# An antibody Fv against the strands of EXLDI protein

The surface of EXLDI protein that this Fv covers consists mostly of strands, where aromatic and charged side chains lie together, bordered by loops. The structures are models, and every effect on binding is computed from them rather than measured.

Target: MEYKEVECRLVDHGIREYKKFKGIKIYSNSRFSEDRKKIIYKTIYLTPKKNLVYYQREDLNYDSEWWLRKHKDLPFYHQQEADTVFKICQAFAELSSYLDKSTINKLEQKLAAGAFIETLNI

Starting Fv: VH: QVELVQSGAEVKKPGESLKISCKGSGYDDDFGIVGWVRQAPGKGLEWMGIIFADIDMTRYSPSFQGQVTISADKSISTAYLQWSSLKASDTAMYYCATIDPTFFPMDYWGQGTLVTVSS VL: DIALTQPASVSGSPGQSITISCTGTSSNIGAGGEVSWYQQHPGKAPKLMIYDVSLRASGVSNRFSGSKSGNTASLTISGLQAEDEADYYCSSVISGRLIYVFGGGTKLTVL

Co-folded model of the target and the binder:
């Protein structure tokens, strides 16, 4: 895979900032919150310097049928941005605050096997 | 790099069933969010729906709700689009695309599967 | 309103700049919805050009730029080249709803 421009929007108490870097996406996952009212997105990028960028965001889980039945014509669901997580990790072990050990081990094994980077000698 | 490889072209009769596939390949094994897009001959793009493979959640366009079934098998990085009873109006090119959860664009597209439904 | 409105066609000469409009509503583009633009050459899959209104996809020339004002997003192509001749689609999505809508498409002709 080839390194690409990545830009992440960070939100901290309503304040937006943007982080821009070169990366390869090596992990992407979605989960419902416990009450299923939010979707939690977790993304990990590998940088050219072999750092790991962890990015997490949350969105309200608005289903057109589910949400409209409960909150018809309520535009305020467009007004709130949840806080993001943005961390630069130098080792897979630093991801343990965000991912379970089995997921971290799987990613580490795939990287060791060359799964995410192809070096062309041509 | 994510590559999406779709199943081959199909020629069907009205009333037949069909299941077409979209397989992800590359170094990202976490097959995440996949969208399906229809393009009738000479027409524009129509969003059909998406699937979150990690949580087996689908969202359908109102125009396609109840008309098709979107599914995925994350273990083989494959999404599916399925009809129980094809109509002639289902003749179209069908694209799958990955969706990046940072800004939700359809960032990588399959080559398309042409479905022709005629008697 | 589910659909986004684009002009059916736009034309320009090599070296000129052109702008393609994409008009939605206060519930999609006007609500801060994420806007993307796709290029499609005949017989090819669409290609992402612009996302989140104005961010270029990797490998896309800086001749392509995006903007938004109110309910209308715009794609501007400067320094037109023959290879820019294609169909262009806008799309919008509201974060959390994950309901996409496409515009009807614009055929760009380079004369």
């Amino acid at each position: 895979m080839e390194y690409k421009e990545v830009e992440c929007r960070l939100v901290d108490h309503g304040i937006r900032e943007y982080k821009k870097f070169k990366g390869i996406k090596i992990y992407s996952n979605s989960r419902f919150s416990e009450d299923r009212k939010k979707i939690i997105y977790k993304t990990i990028y590998l940088t050219p310097k072999k750092n790991l960028v962890y990015y997490q965001r949350e969105d309200l889980n608005y289903d057109s049928e589910w949400w409209l039945r409960k909150h018809k014509d309520l535009p305020f669901y467009h007004q709130q941005e949840a806080d993001t997580v943005f961390k630069i990790c130098q080792a897979f072990a630093e991801l343990s605050s965000y991912l379970d050990k089995s997921t971290i081990n799987k990613l580490e094994q795939k990287l060791a096997a060359g799964a995410f980077i192809e070096t062309l000698n041509i | 790099q994510v590559e999406l490889v779709q199943s081959g072209a199909e020629v069907k009769k009205p009333g037949e069933s069909l299941k077409i596939s979209c397989k992800g390949s590359g170094y990202d094994d976490d097959f995440g969010i996949v969208g399906w897009v229809r393009q009738a001959p000479g027409k524009g793009l129509e969003w059909m729906g998406i699937i979150f493979a990690d949580i087996d959640m689908t969202r359908y366009s109102p125009s396609f709700q109840g008309q098709v079934t979107i599914s995925a098998d994350k273990s083989i990085s494959t999404a599916y689009l399925q009809w129980s009873s094809l109509k002639a109006s289902d003749t179209a090119m069908y694209y799958c695309a990955t969706i990046d959860p940072t800004f939700f664009p359809m960032d990588y597209w399959g080559q398309g599967t042409l479905v022709t439904v005629s008697s | 309103d589910i659909a986004l409105t684009q002009p059916a066609s736009v034309s320009g000469s090599p070296g000129q700049s052109i702008t393609i409009s994409c008009t939605g509503t206060s519930s999609n583009i006007g609500a801060g919805g994420e806007v993307s633009w796709y290029q499609q050459h005949p017989g090819k899959a669409p290609k992402l050009m612009i996302y989140d209104v104005s961010l270029r996809a990797s490998g896309v020339s800086n001749r392509f730029s995006g903007s938004k004002s109110g309910n209308t997003a715009s794609l501007t192509i400067s320094g037109l080249q023959a290879e820019d001749e294609a169909d262009y689609y806008c799309s919008s999505v509201i974060s959390g709803r994950l309901i996409y809508v496409f515009g009807g498409g614009t055929k760009l002709t380079v004369l």

Numbering runs sequentially along each chain, and binder residues are marked heavy or light. Each mutant is made from, and compared with, the best design so far, called the reference.

## Loops over the central strands and their rim

Problem: What does G to S at light position 96, in CDR-L3, do?

Solution: It is predicted to impair binding. The glycine only grazes target D59, L60 and Y62, and the serine mutant cannot be placed reliably. The loop may need glycine's small size or backbone freedom.

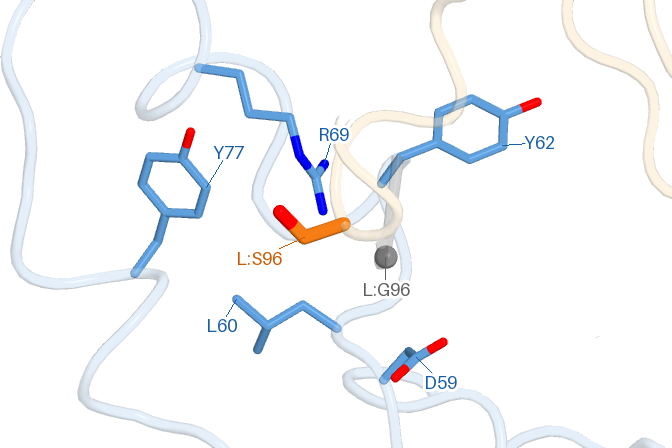
G to S at light position 96 near target D59, L60 and Y62, with the old residue gray, the new orange and the target blue. Only one of the repeated predictions is pictured each time, with dashes for its possible hydrogen bonds; some don't hold up in repeat predictions, and the text doesn't count them.

Problem: How does I to F at heavy position 55, in CDR-H2, fare?

Solution: This mutant is a poorer predicted binder. Isoleucine rests against target R31 and F32. With phenylalanine the pose is uncertain, perhaps because the ring is too bulky.

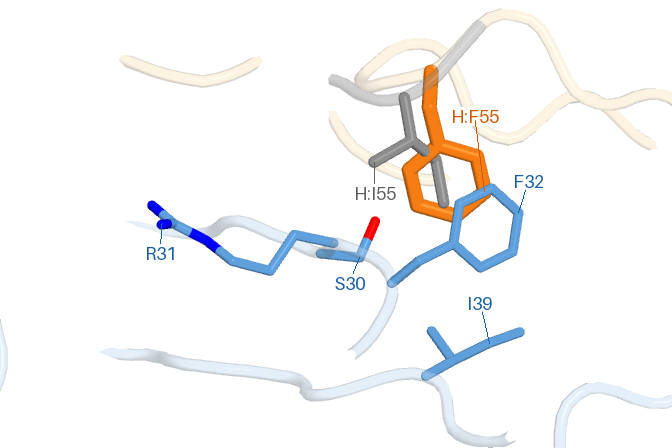
I to F at heavy position 55, with target R31 and F32.

Problem: What about T to W at heavy position 102, in CDR-H3?

Solution: The mutant is expected to be a weaker binder. Threonine's backbone hydrogen-bonds to target R57. Tryptophan yields no dependable model; its size might push the loop out of place.

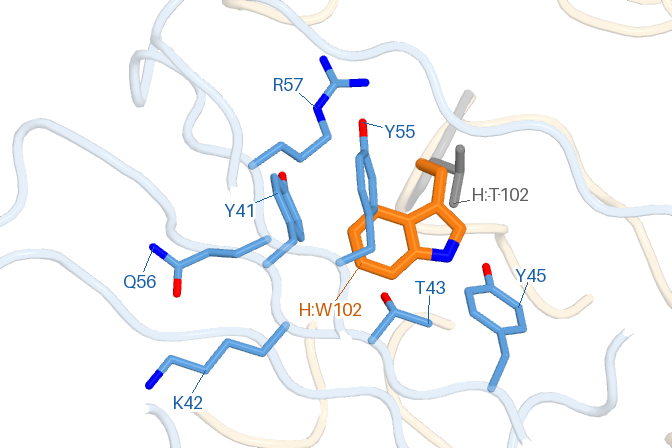
T to W at heavy position 102, laid onto the reference pose near target Y45, Y55 and R57.

Problem: And I to H at heavy position 55?

Solution: It is predicted to bind worse. Isoleucine's packing against target R31 and F32 again gives way to an uncertain pose. Together, the two ring substitutions suggest that an aliphatic shape fits better here.

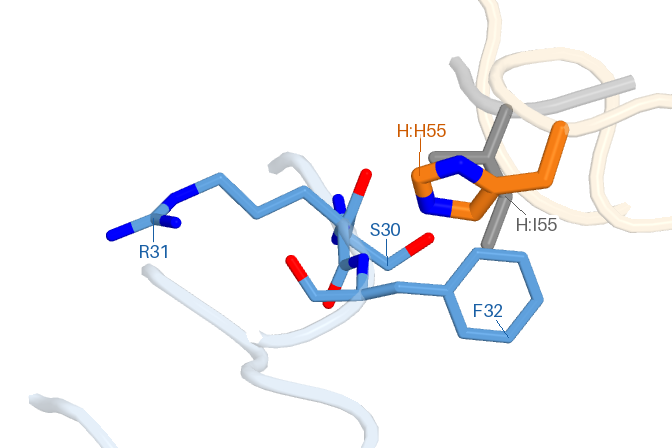
I to H at heavy position 55, with target S30, R31 and F32.

Problem: What follows from I to M at heavy position 33, in CDR-H1?

Solution: Predicted binding is about the same, so isoleucine stays. It lies against target Y41. Methionine is also hydrophobic, but its placement is too doubtful to explain the tie.

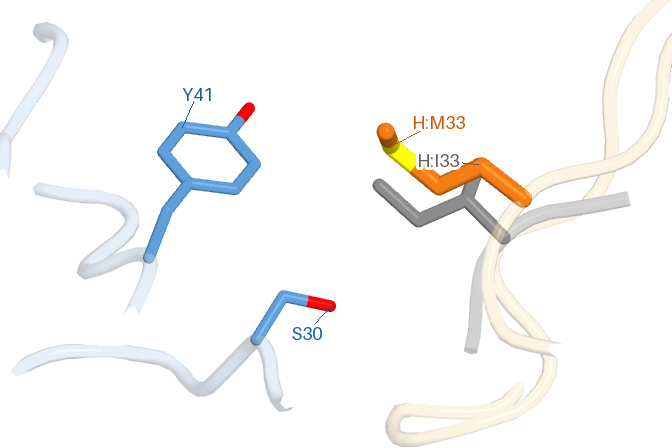
I to M at heavy position 33, with target S30 and Y41.

## Around target D59 and the adjoining loop

Problem: What does V to Y at light position 93, in CDR-L3, do?

Solution: It is predicted to improve binding greatly, and this mutant becomes the reference. Valine has no steady partner, whereas tyrosine, longer and tipped with a hydroxyl, hydrogen-bonds to target D59. Elsewhere, heavy F104 gains packing against target R57, light L98 meets target I39, and light D52 hydrogen-bonds to target Y18.

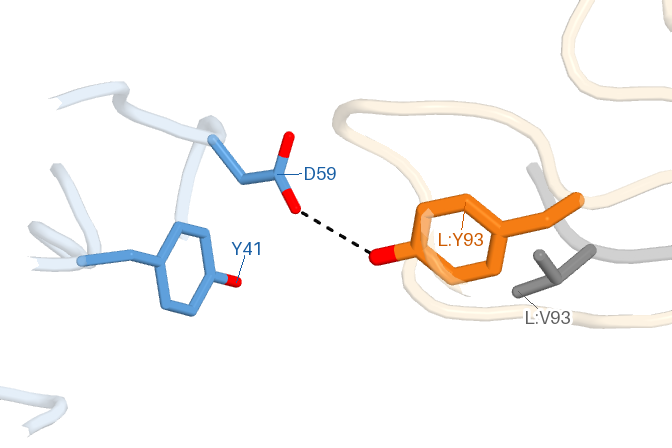
V to Y at light position 93, with target Y41 and D59.

Problem: How does R to S at heavy position 59, in CDR-H2, compare?

Solution: It is a poorer predicted binder. Arginine hydrogen-bonds to target N61, while serine, probably too short, makes no lasting contact. The bond from light D52 to target Y18 also disappears.

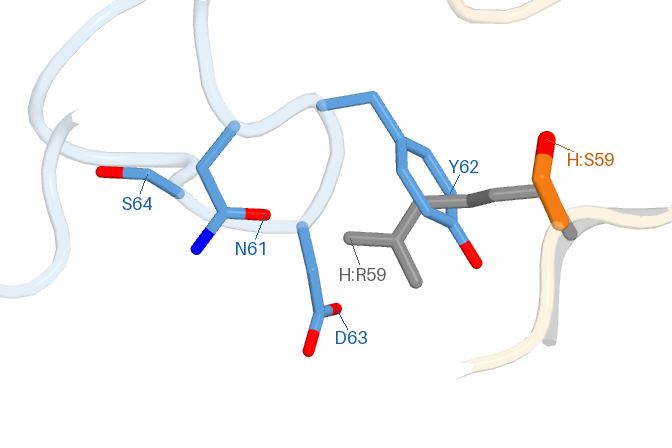
R to S at heavy position 59, with target N61 and D63.

Problem: What happens with F to Y at heavy position 104, in CDR-H3?

Solution: The mutant is expected to be a far weaker binder. Phenylalanine sits against target Y41 and R57; with tyrosine, no trustworthy pose emerges. There may be no room for the added hydroxyl.

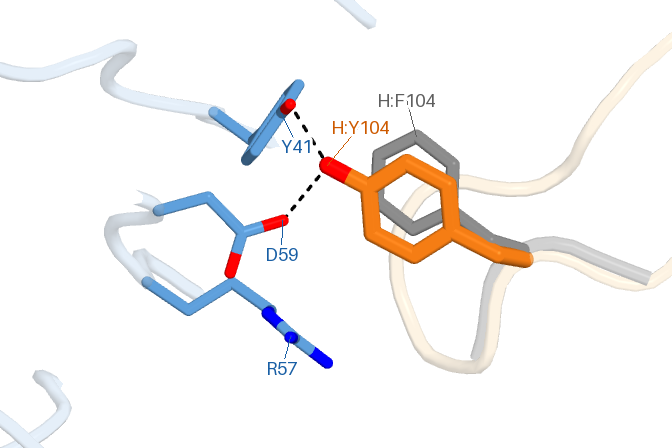
F to Y at heavy position 104, with target Y41, R57 and D59.

Problem: What about R to S at light position 97, in CDR-L3?

Solution: Predicted binding hardly moves, and arginine is kept. It lies along target Y62, W67 and L74, whereas serine just brushes target S64 and W67. Light Y93, light L98 and heavy F104 also lose their respective contacts with target D59, I39 and R57. These losses leave the tie unexplained.

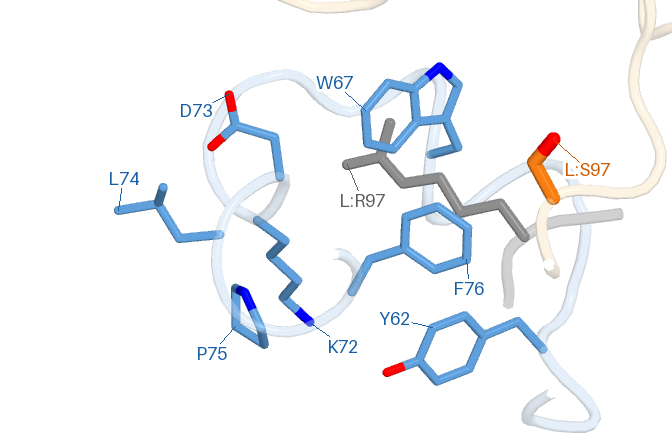
R to S at light position 97, with target Y62, W67 and L74.

Problem: And F to M at heavy position 104?

Solution: This mutant is predicted to bind better and becomes the reference. Phenylalanine's packing gives way to glancing contact with target Y41, R57 and D59, while heavy F52 gains packing against target I39. A flexible chain may relieve crowding, which would also fit the tyrosine result.

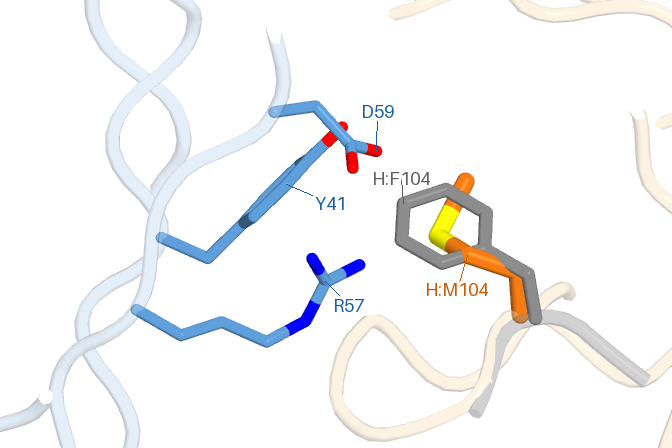
F to M at heavy position 104, with target Y41, R57 and D59.

Problem: How does M to W at heavy position 57, in CDR-H2, fare?

Solution: It is an equally good predicted binder, roughly, so methionine stays. Both residues cover target F32 and I39, and tryptophan also reaches target D63. That gain may be offset as heavy R59 loses its bond to target N61 and light R97 leaves target W67.

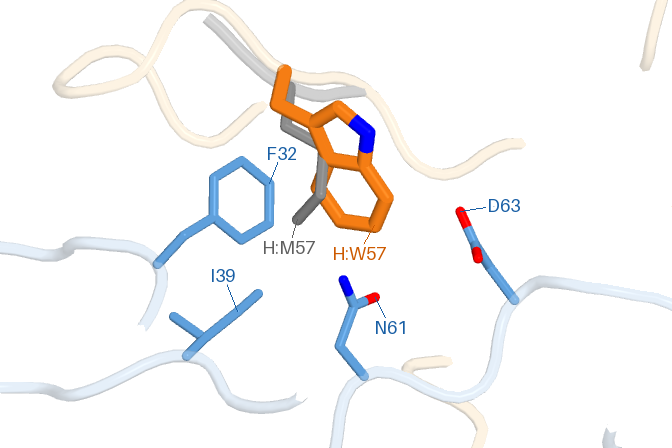
M to W at heavy position 57, with target F32, I39 and D63.

## Heavy-chain loops beside charged patches

Problem: What does F to D at heavy position 103, in CDR-H3, do?

Solution: It is predicted to impair binding. The ring spreads across target E7, C8, R9 and Y18. Aspartate scarcely reaches target E7, whose like charge may repel it.

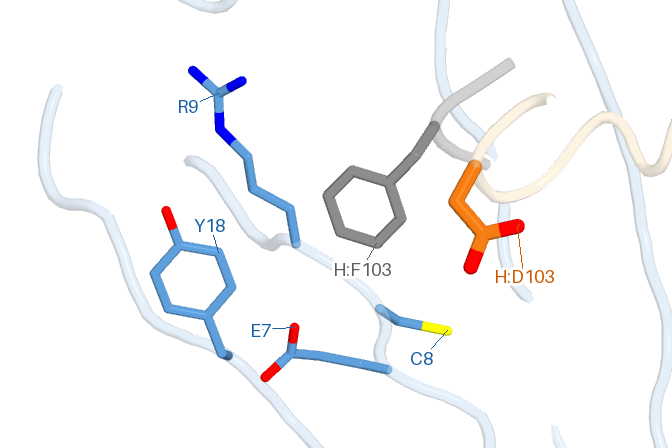
F to D at heavy position 103, with target E7, C8, R9 and Y18.

Problem: What follows from D to E at heavy position 28, in CDR-H1?

Solution: Expected binding is much the same, so aspartate remains. Glutamate turns a faint contact with target K110 into a salt bridge, and heavy Y27 gains packing against target K25. Competition from water may limit such a bridge's worth.

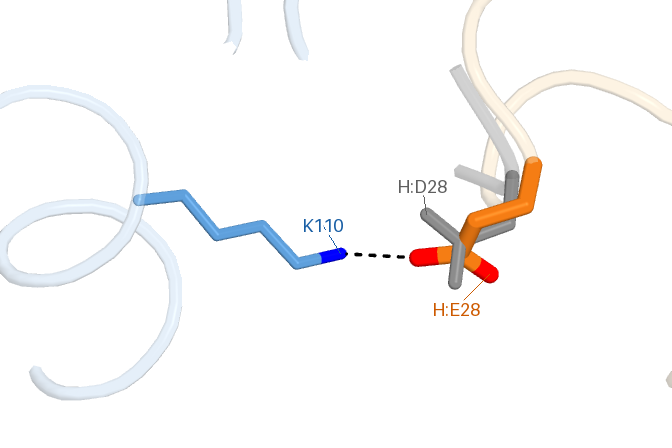
D to E at heavy position 28, with target K110.

Problem: And next door, D to L at heavy position 29?

Solution: This mutant is expected to be a stronger binder and becomes the reference. Aspartate skims target I26, S28 and K110, while leucine has no stable contact. The benefit may come through its neighbors: heavy D28 now forms a salt bridge with target K4, and heavy D30 gains packing and a salt bridge with target K25.

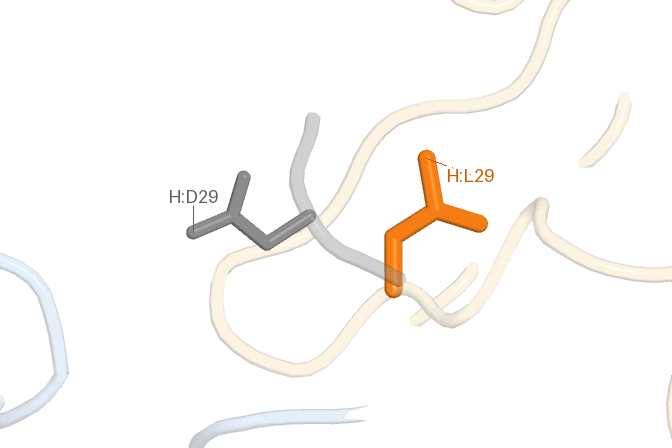
D to L at heavy position 29, with the old binder laid onto the new pose and no target residue near enough to draw.

Problem: How does R to Q at heavy position 59 compare?

Solution: It is predicted to bind worse. Arginine here hydrogen-bonds to target N61 and forms a salt bridge with target D63. Glutamine merely leans on the latter, although heavy D54 gains packing against target N29. As with serine, lost reach and charge probably matter.

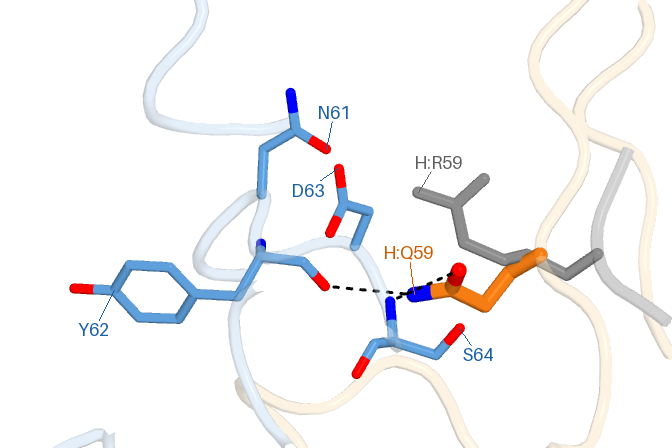
R to Q at heavy position 59, with target N61 and D63.

## The whole interface

The best design, a far better predicted binder than the start, carries V to Y at light position 93, F to M at heavy position 104 and D to L at heavy position 29.

Final Fv: VH: QVELVQSGAEVKKPGESLKISCKGSGYDLDFGIVGWVRQAPGKGLEWMGIIFADIDMTRYSPSFQGQVTISADKSISTAYLQWSSLKASDTAMYYCATIDPTFMPMDYWGQGTLVTVSS VL: DIALTQPASVSGSPGQSITISCTGTSSNIGAGGEVSWYQQHPGKAPKLMIYDVSLRASGVSNRFSGSKSGNTASLTISGLQAEDEADYYCSSYISGRLIYVFGGGTKLTVL

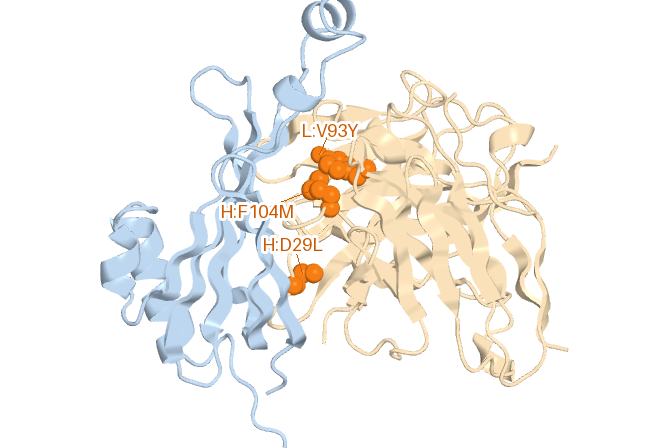
The final complex, target pale blue and binder pale orange, with the changed side chains as orange spheres.

The predictions favor hydrophobic cover for the strands: heavy I33 and F52 on target Y41, heavy I55 and M57 on target F32, and heavy F103 beside target R9 and Y18. Around this they favor matched polar partners: light Y93 for target D59, heavy R59 for target N61 and D63, and acidic side chains for target K4, R9 and K25.

They also prefer flexible methionine at heavy 104 and leucine over aspartate at heavy 29, though neither makes much contact. They argue against rings at heavy 55, great bulk at heavy 102, an acid at heavy 103, tyrosine at heavy 104, shorter neutral residues at heavy 59, and serine in place of light G96.